The target is a DUF4174 domain-containing protein from Gammaproteobacteria: MKYLKYLFLLVFSVFSNASESIPLNDLSSLRWENRLIILNKPTDTEHALSLMKNSSEGINDRHIVWFILKESEALTNYSGRLSESFMSNVRQQYQLKNNTVTLIGKDGGIKSQGSTIDVKALFSIIDAMYMRQREVQLKN

The starting design is a 94-residue minibinder: SSDLIDSLFFKSEEEKRDFFKNLAKRLFLFLKDNGKIGGKPEDFKKYFQKNPDIAEEVENIIEKKKKEKIEGSGKSKEDVMQEILDEIIKVLSR

Modelled complex:
């Protein structure tokens, strides 16, 4: 019973945390909860922000948290606080180059990376995932 | 052994823990929401202790799906997670 013994231990950790407003230090706590869009130092921040806000329904429906990482501050739909080290940790973890758009799945893997902000293309990549197709089926 | 499979499937212990924590959470909620267990973590363990045939099927599903991924299915770990959930839920629903 190797896996079940491990699952038994881990289910206790699901219930051991009190709900607290701990600042987000990196992306690890979002793993298996959210898909992520990271826009690192876009050349036109206001355009990037407009695209995220205008797509909010489709973003929320796909459990997407997005981050626009500017030079010294971040814009996001994340509801909590970001730590002072958050931006540097994220850039270092994924070795992000300037003016990149990175899609990260719920498994923490990079699913797409490029320089063009194309929300429809990002949604198409997500919608091809089996977990996403199952999410849609359960709503219907 | 499953240790070798885990080392090929996961890049780190943190990735492995997060994967199985999500699996444990989803299975617990399914059992609770369907009235199979109470709402305490101990109830999850007791369910599988009372149902060793189900426990063995769950072990086999997890191992099978990880081997399939390693053998070149091309599926993401996100998709493997969902396949594991779907198959285990079938077993839990009998």
């Amino acid at each position: 019973m190797k896996y079940l013994k491990y699952l038994f231990l881990l289910v206790f950790s699901v219930f051991s945390n009190a709900s607290e407003s701990i600042p987000l230090n990196d992306l690890s706590s979002l793993r298996w909860e959210n898909r992520l869009i990271i826009l690192n130092k876009p050349t036109d921040t206001e355009h990037a922000l407009s695209l995220m806000k205008n797509s909010s329904e489709g973003i929320n429906d796909r459990h997407i948290v997005w981050f626009i990482l500017k030079e010294s501050e971040a814009l996001t739909n994340y509801s909590g606080r970001l730590s002072e080290s958050f931006m540097s940790n994220v850039r270092q973890q994924y070795q992000l180059k300037n003016n990149t758009v990175t899609l990260i799945g719920k498994d923490g893997g990079i699913k797409s990376q490029g320089s063009t902000i194309d929300v429809k293309a990002l949604f198409s990549i997500i919608d091809a995932m089996y977990m996403r197709q199952r999410e849609v089926q359960l709503k219907n | 052994s499953s240790d070798l499979i885990d080392s090929l499937f996961f890049k780190s212990e943190e990735e492995k823990r997060d994967f199985f924590k999500n699996l444990a959470k989803r299975l617990f909620l399914f059992l609770k929401d369907n009235g199979k267990i109470g709402g305490k973590p101990e109830d999850f363990k007791k369910y599988f202790q009372k149902n060793p045939d189900i426990a063995e099927e769950v072990e086999n599903i997890i191992e099978k799906k990880k081997k399939e991924k390693i053998e070149g299915s091309g599926k993401s770990k996100e998709d493997v997670m969902q396949e594991i959930l779907d198959e285990i839920i079938k077993v839990l629903s009998r």

The site has two parts. One is the target's N-terminal helix, which begins with K2 and Y3 and continues as a hydrophobic surface formed by L4, Y6, L7, F8, V11 and their neighbours. Binder helices 1 to 4 gather around it. The other is a more polar patch, where target W32, Y130 and M131 lie among the charged residues R31, E33, R35, K106, D107 and R134. Binder helix 5 and one side of helix 2 meet this patch. All structures here are computed, and every statement about binding comes from a predicted score for the interface, not from a measurement.

The mutation F20M, in binder helix 2, is predicted to strengthen binding. Methionine lies against target Y3, Y6 and L7, just as phenylalanine does, while binder K66 loses its hydrogen bond to Y3. A flexible chain replaces a rigid ring, but the contacts do not explain the gain. This variant becomes the working design.

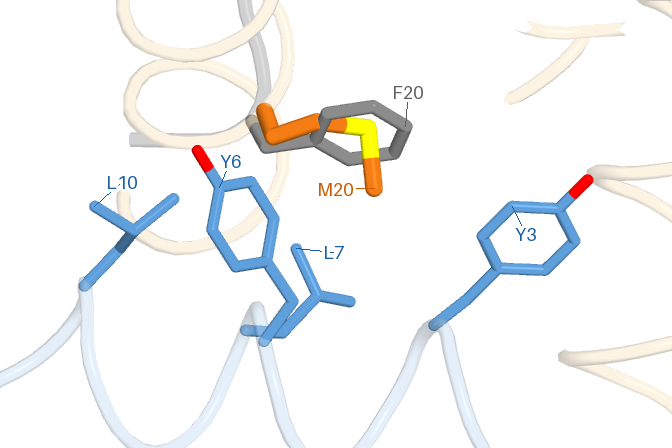
F20M beside target Y3, Y6, L7 and L10, with the old side chain in gray, the new one in orange and target residues in blue. Here and below, any dashes link polar atoms that lie close in one sampled model; the text follows the consensus of the predictions, so the two can differ.

With E78H, in helix 5, predicted binding is far weaker. The glutamate forms a salt bridge with target R35, hydrogen bonds to the backbone of K106 and nestles against W32, D107 and M131. The histidine variant cannot be placed reliably, plausibly because a mostly neutral ring cannot replace the carboxylate in this network. E78 stays.

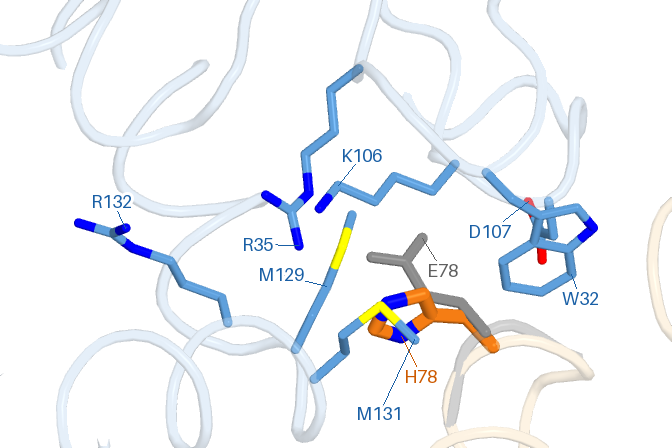
E78H, laid onto the earlier design's pose, with target residues including W32, R35, K106, D107 and M131.

K21E, in helix 2, is predicted to be strongly deleterious. Lysine touches target L10 and S13, whereas glutamate touches L10 and V14, and nearby binder A24 and K25 lose contact with target V11 and V14, respectively. The charge reversal may disturb how helix 2 sits along the target helix. The working design keeps K21.

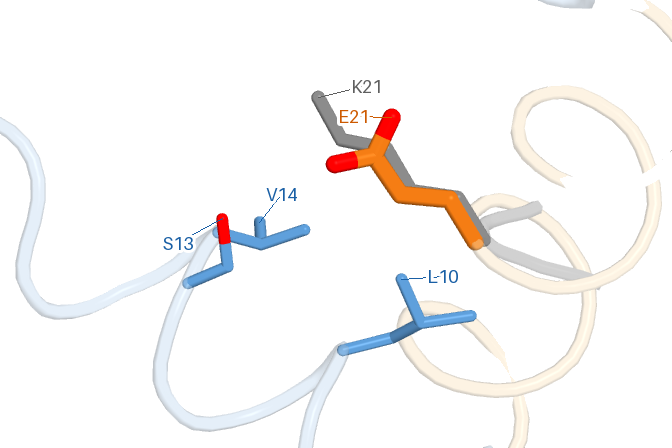
K21E with target L10, S13 and V14.

K77G, in helix 5, leaves predicted binding about the same and is not adopted. Lysine rests against target D107, and glycine hydrogen bonds to that residue through its backbone. A contact with target M1 appears, while binder E78 and D86 lose packing against target W32 and R134. The lysine side chain seems to contribute little.

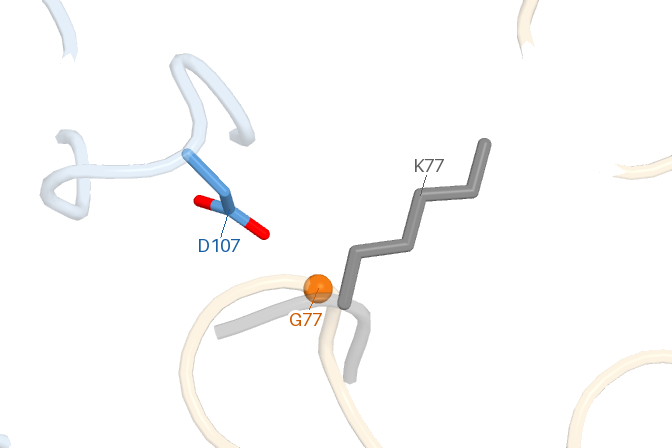
K77G next to target D107.

S2Y, in helix 1, is predicted to be neutral. Serine touches and hydrogen bonds to target K2, which the larger tyrosine only grazes. That hydrogen bond is therefore probably worth little, as is common where water can compete for both partners. Serine remains.

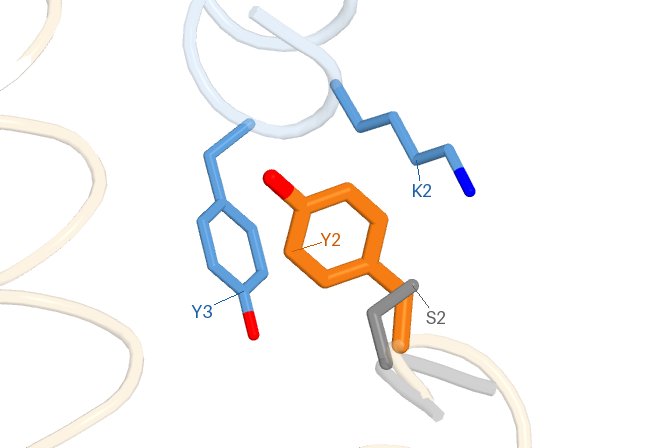
S2Y near target K2 and Y3.

With I62L, in helix 4, the modelled interface neither improves nor deteriorates. Both isomers offer a hydrophobic surface to target Y3. Elsewhere, binder R26 gains contact with target M131, while binder S2 and K16 lose theirs with target K2 and Y6. Either branching pattern appears acceptable, and isoleucine is retained.

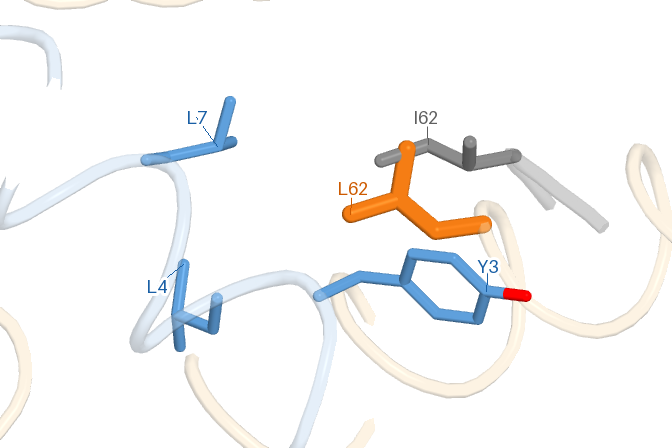
I62L with target Y3, L4 and L7.

K45E, in helix 3, is superior by the score and joins the working design. Both side chains lie against target F8, and no new salt bridge appears, so the contacts give no clear reason. Reversing the charge might improve longer-range electrostatics in this lysine-rich part of the binder.

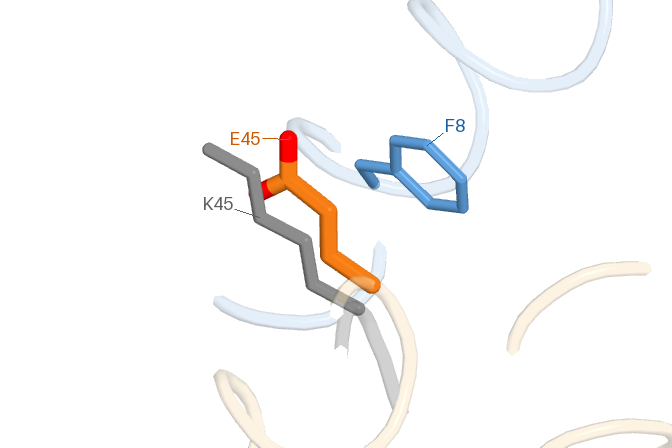
K45E beside target F8.

K25I, in helix 2, is predicted to weaken binding greatly. Lysine does two jobs, lying against target V14 and forming a salt bridge with E33. Isoleucine keeps V14 and adds F15 but cannot pair with E33, and binder K21 and K77 lose contact with target S13 and D107. The added hydrophobic contact apparently cannot repay these losses, so K25 stays.

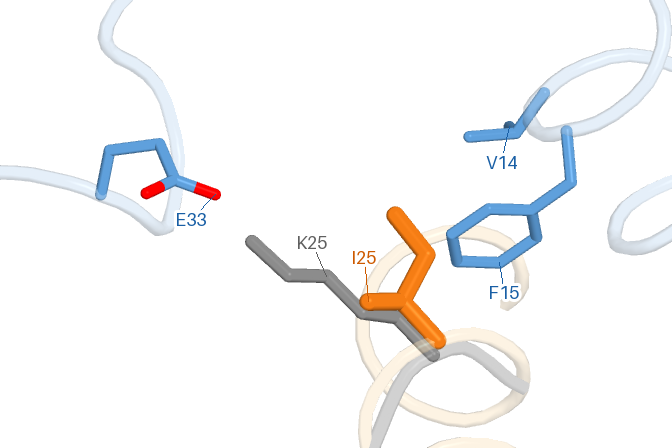
K25I with target V14, F15 and E33.

F48I, in helix 3, makes little difference to predicted binding. The ring touches target L4 and F8, whereas isoleucine finds no stable partner, and binder S2 and D3 also lose interactions with target K2. A contact can thus look substantial and still be dispensable in the model. The mutation is not carried forward.

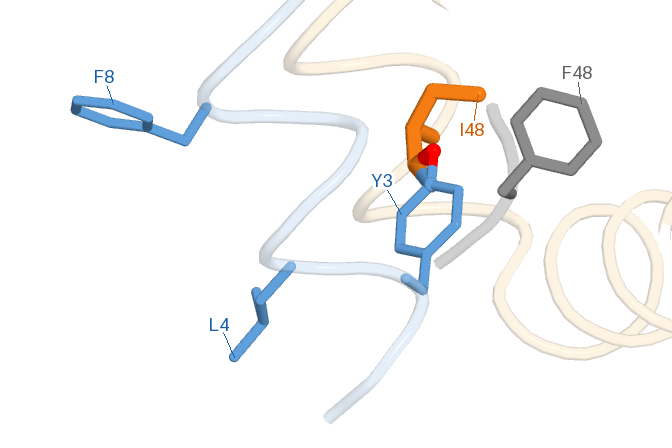
F48I with target Y3, L4 and F8.

With K25V, the modelled interface deteriorates sharply. Valine cannot reproduce the lysine's salt bridge to target E33, and the prediction settles on no dependable binding arrangement. Both mutations at this position remove the positive charge, which suggests that the ion pair matters. Both also put a β-branched residue into a helix, which may add to the cost. Lysine is kept again.

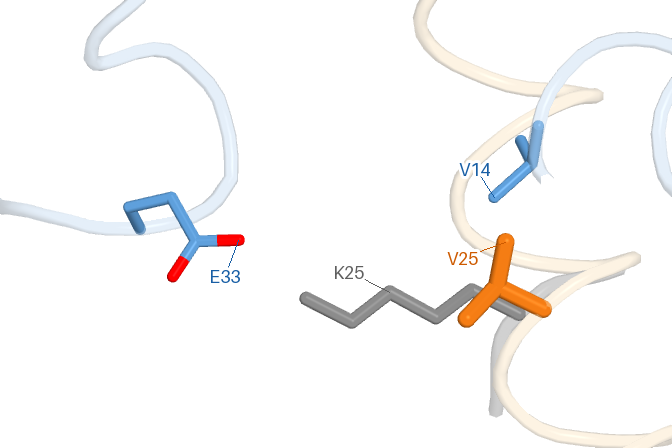
K25V near target V14 and E33.

D18L, in helix 2, is predicted to be beneficial. Aspartate touches target R31 and forms a salt bridge with it, while leucine keeps only the packing. Arginine has a long aliphatic stem, and covering it with a nonpolar side chain may be worth more here than pairing its charge. Leucine also favors helices more than aspartate does. L18 enters the working design.

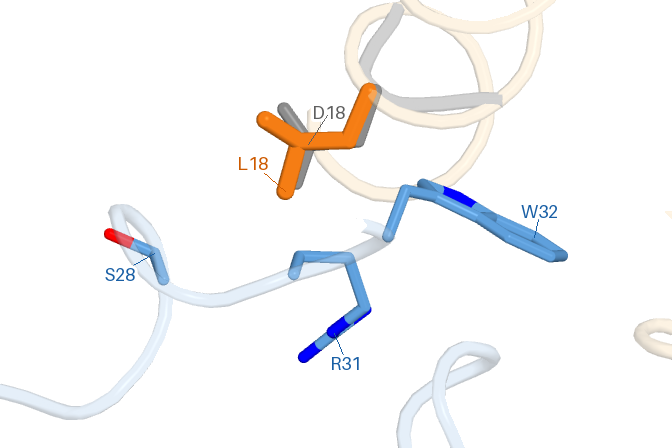
D18L with target S28, R31 and W32.

K66M, in helix 4, gives stronger predicted binding and is carried forward. Methionine contacts target Y3, as lysine does, but brings no charge. Binder D6 now touches and hydrogen bonds to Y3 as binder E63 gives up its own bond to it, and binder V58 and E59 lose packing against target L4. The gain may reflect more suitable surroundings for the tyrosine.

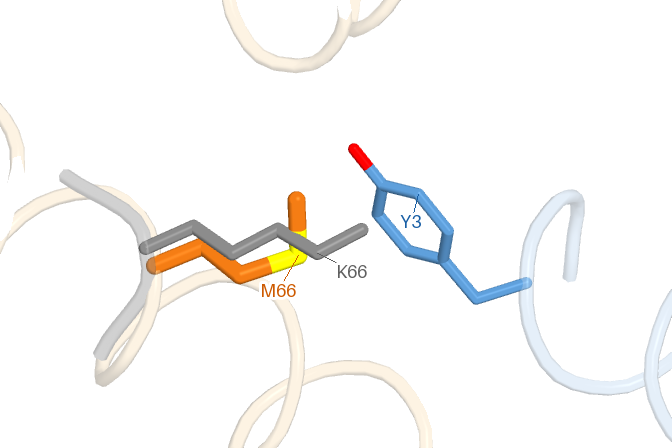
K66M beside target Y3.

D3Q, in helix 1, is level with the working design by the score. Aspartate forms a salt bridge with target K2, which glutamine hardly reaches. Binder D6 also pairs with that lysine, perhaps making the bridge from D3 redundant. Aspartate stays.

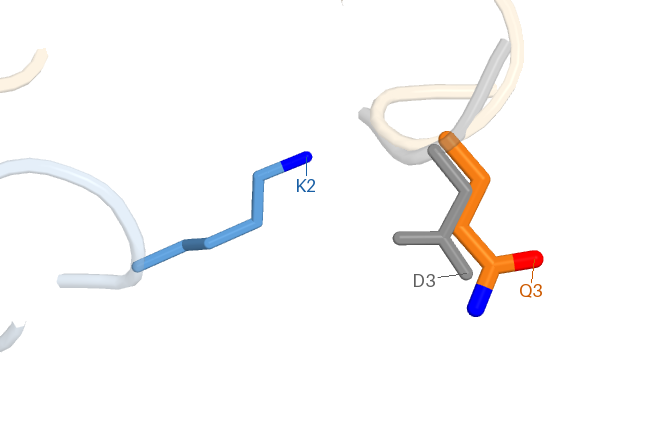
D3Q next to target K2.

For S2Q, predicted binding is essentially unchanged. Glutamine touches target K2 and Y3 but lacks the backbone hydrogen bond that serine makes to K2. Together with S2Y, this suggests a position tolerant of both size and chemistry. The mutation is not adopted.

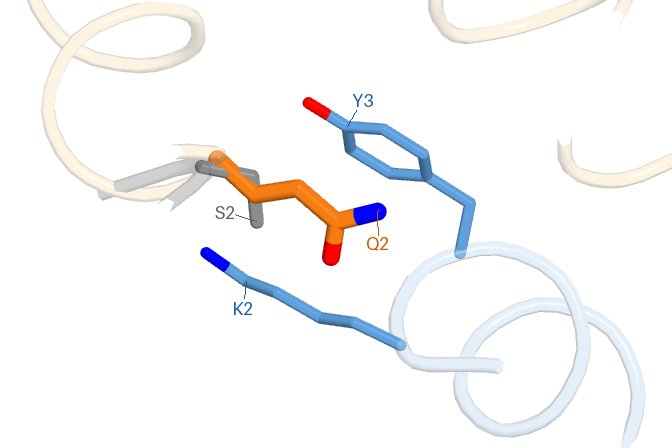
S2Q with target K2 and Y3.

Q82E, in helix 5, is inferior by the score. Glutamine fits against target Y130, M131 and R134, and glutamate keeps the first two contacts while forming a salt bridge with R134. However, binder E78 loses its links to target R35 and K106 and pairs with K111 instead. A new negative charge one turn from E78 may disrupt a more valuable network than it creates. Q82 is retained.

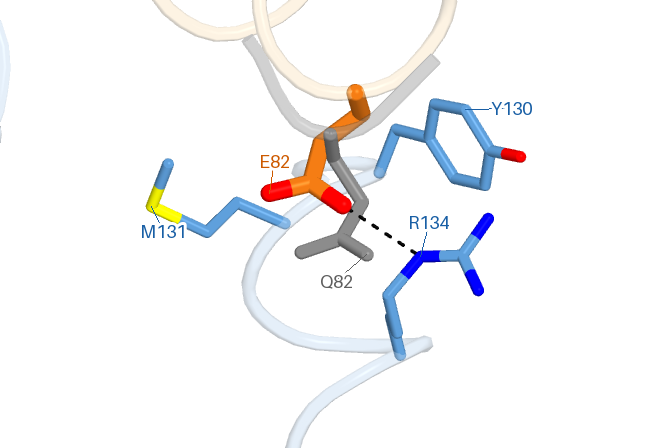
Q82E with target Y130, M131 and R134.

I5L, in helix 1, is predicted to be neutral. Isoleucine only brushes target Y3, whereas leucine makes fuller contact, and binder E63 also comes against the ring. The tyrosine is already well surrounded, so further packing may add little. The working design is unchanged.

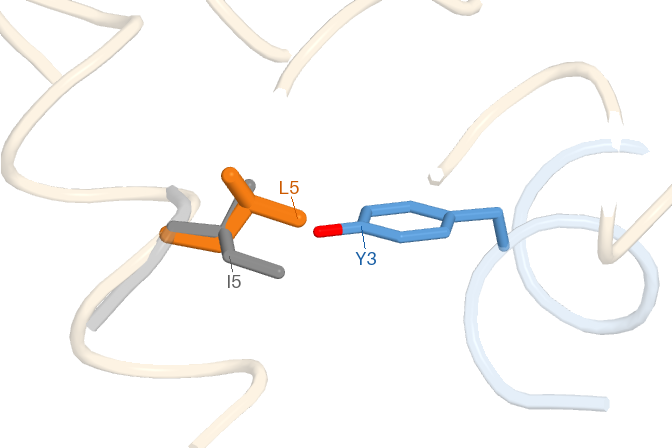
I5L beside target Y3.

M20F, which restores the starting residue in helix 2, leaves predicted binding about where it is. Both side chains again meet target Y3, Y6 and L7. Methionine's earlier advantage may depend on surroundings that have since changed, such as binder position 66, although no variant isolates this. M20 remains.

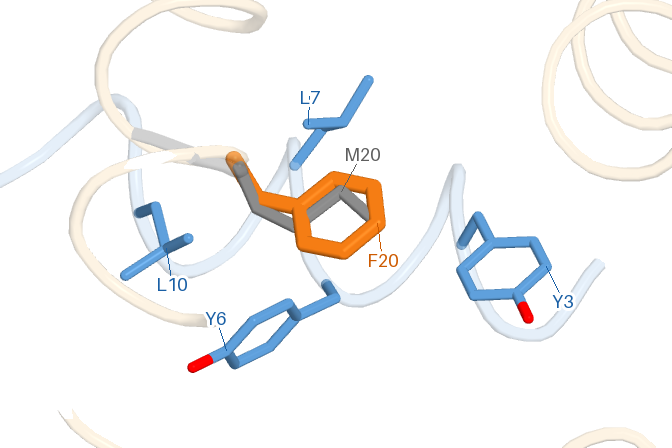
M20F with target Y3, Y6, L7 and L10.

E59D, in helix 4, is neither superior nor inferior by the score. Glutamate hydrogen bonds to the backbone of target K2, Y3 and L4, capping the start of the helix, where amide groups lack partners. Aspartate keeps these bonds, adds one to M1 and still touches M1 and Y3. Either carboxylate seems to serve, and E59 is kept.

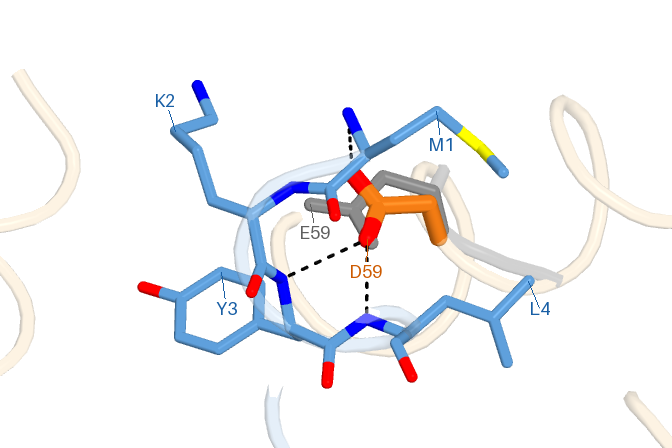
E59D with target M1, K2, Y3 and L4.

The best design overall is D18L+F20M+K45E+K66M, with a confidently modelled interface and far stronger predicted binding than the starting design.

Its sequence is: SSDLIDSLFFKSEEEKRLFMKNLAKRLFLFLKDNGKIGGKPEDFEKYFQKNPDIAEEVENIIEKKMKEKIEGSGKSKEDVMQEILDEIIKVLSR

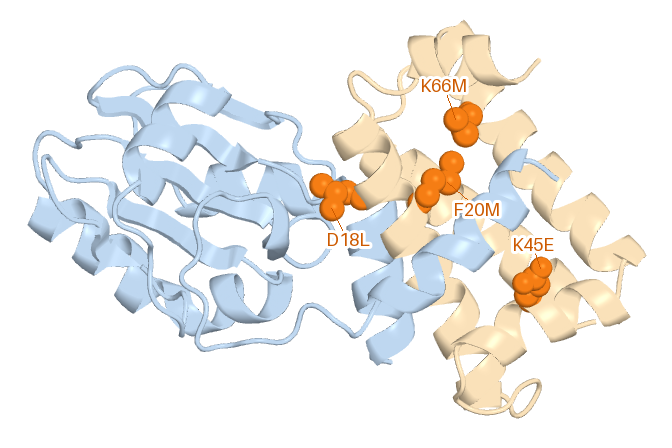
The whole final complex, with the target in pale blue, the binder in pale orange and the side chains of L18, M20, E45 and M66 as orange spheres.

Against this target, the predictions favor a nonpolar cradle for the N-terminal helix together with a few well-placed charges. In the model, binder M20, L23, A24, F28 and F44 line the cradle, although of these only position 20 is varied, and it accepts methionine or phenylalanine in the final setting. Around target Y3, methionine is preferred to lysine at binder position 66, either isoleucine or leucine serves at 62, and either acidic residue at 59 caps the target helix. Leucine is preferred to aspartate at position 18, beside target R31, and glutamate to lysine at 45, beside target F8.

The binder residues most sensitive to the mutations tried are E78, whose carboxylate engages target R35 and the backbone of K106; K25, which spans target V14 and E33; and K21, which lies along the target helix. The predictions favor keeping all three, along with a neutral glutamine at 82. They disfavor histidine at 78, β-branched hydrophobic residues at 25, and glutamate at 21 or 82, even where a new salt bridge results. Binder positions 2, 3, 5, 48 and 77 tolerate the mutations tried and appear to leave the most room for change.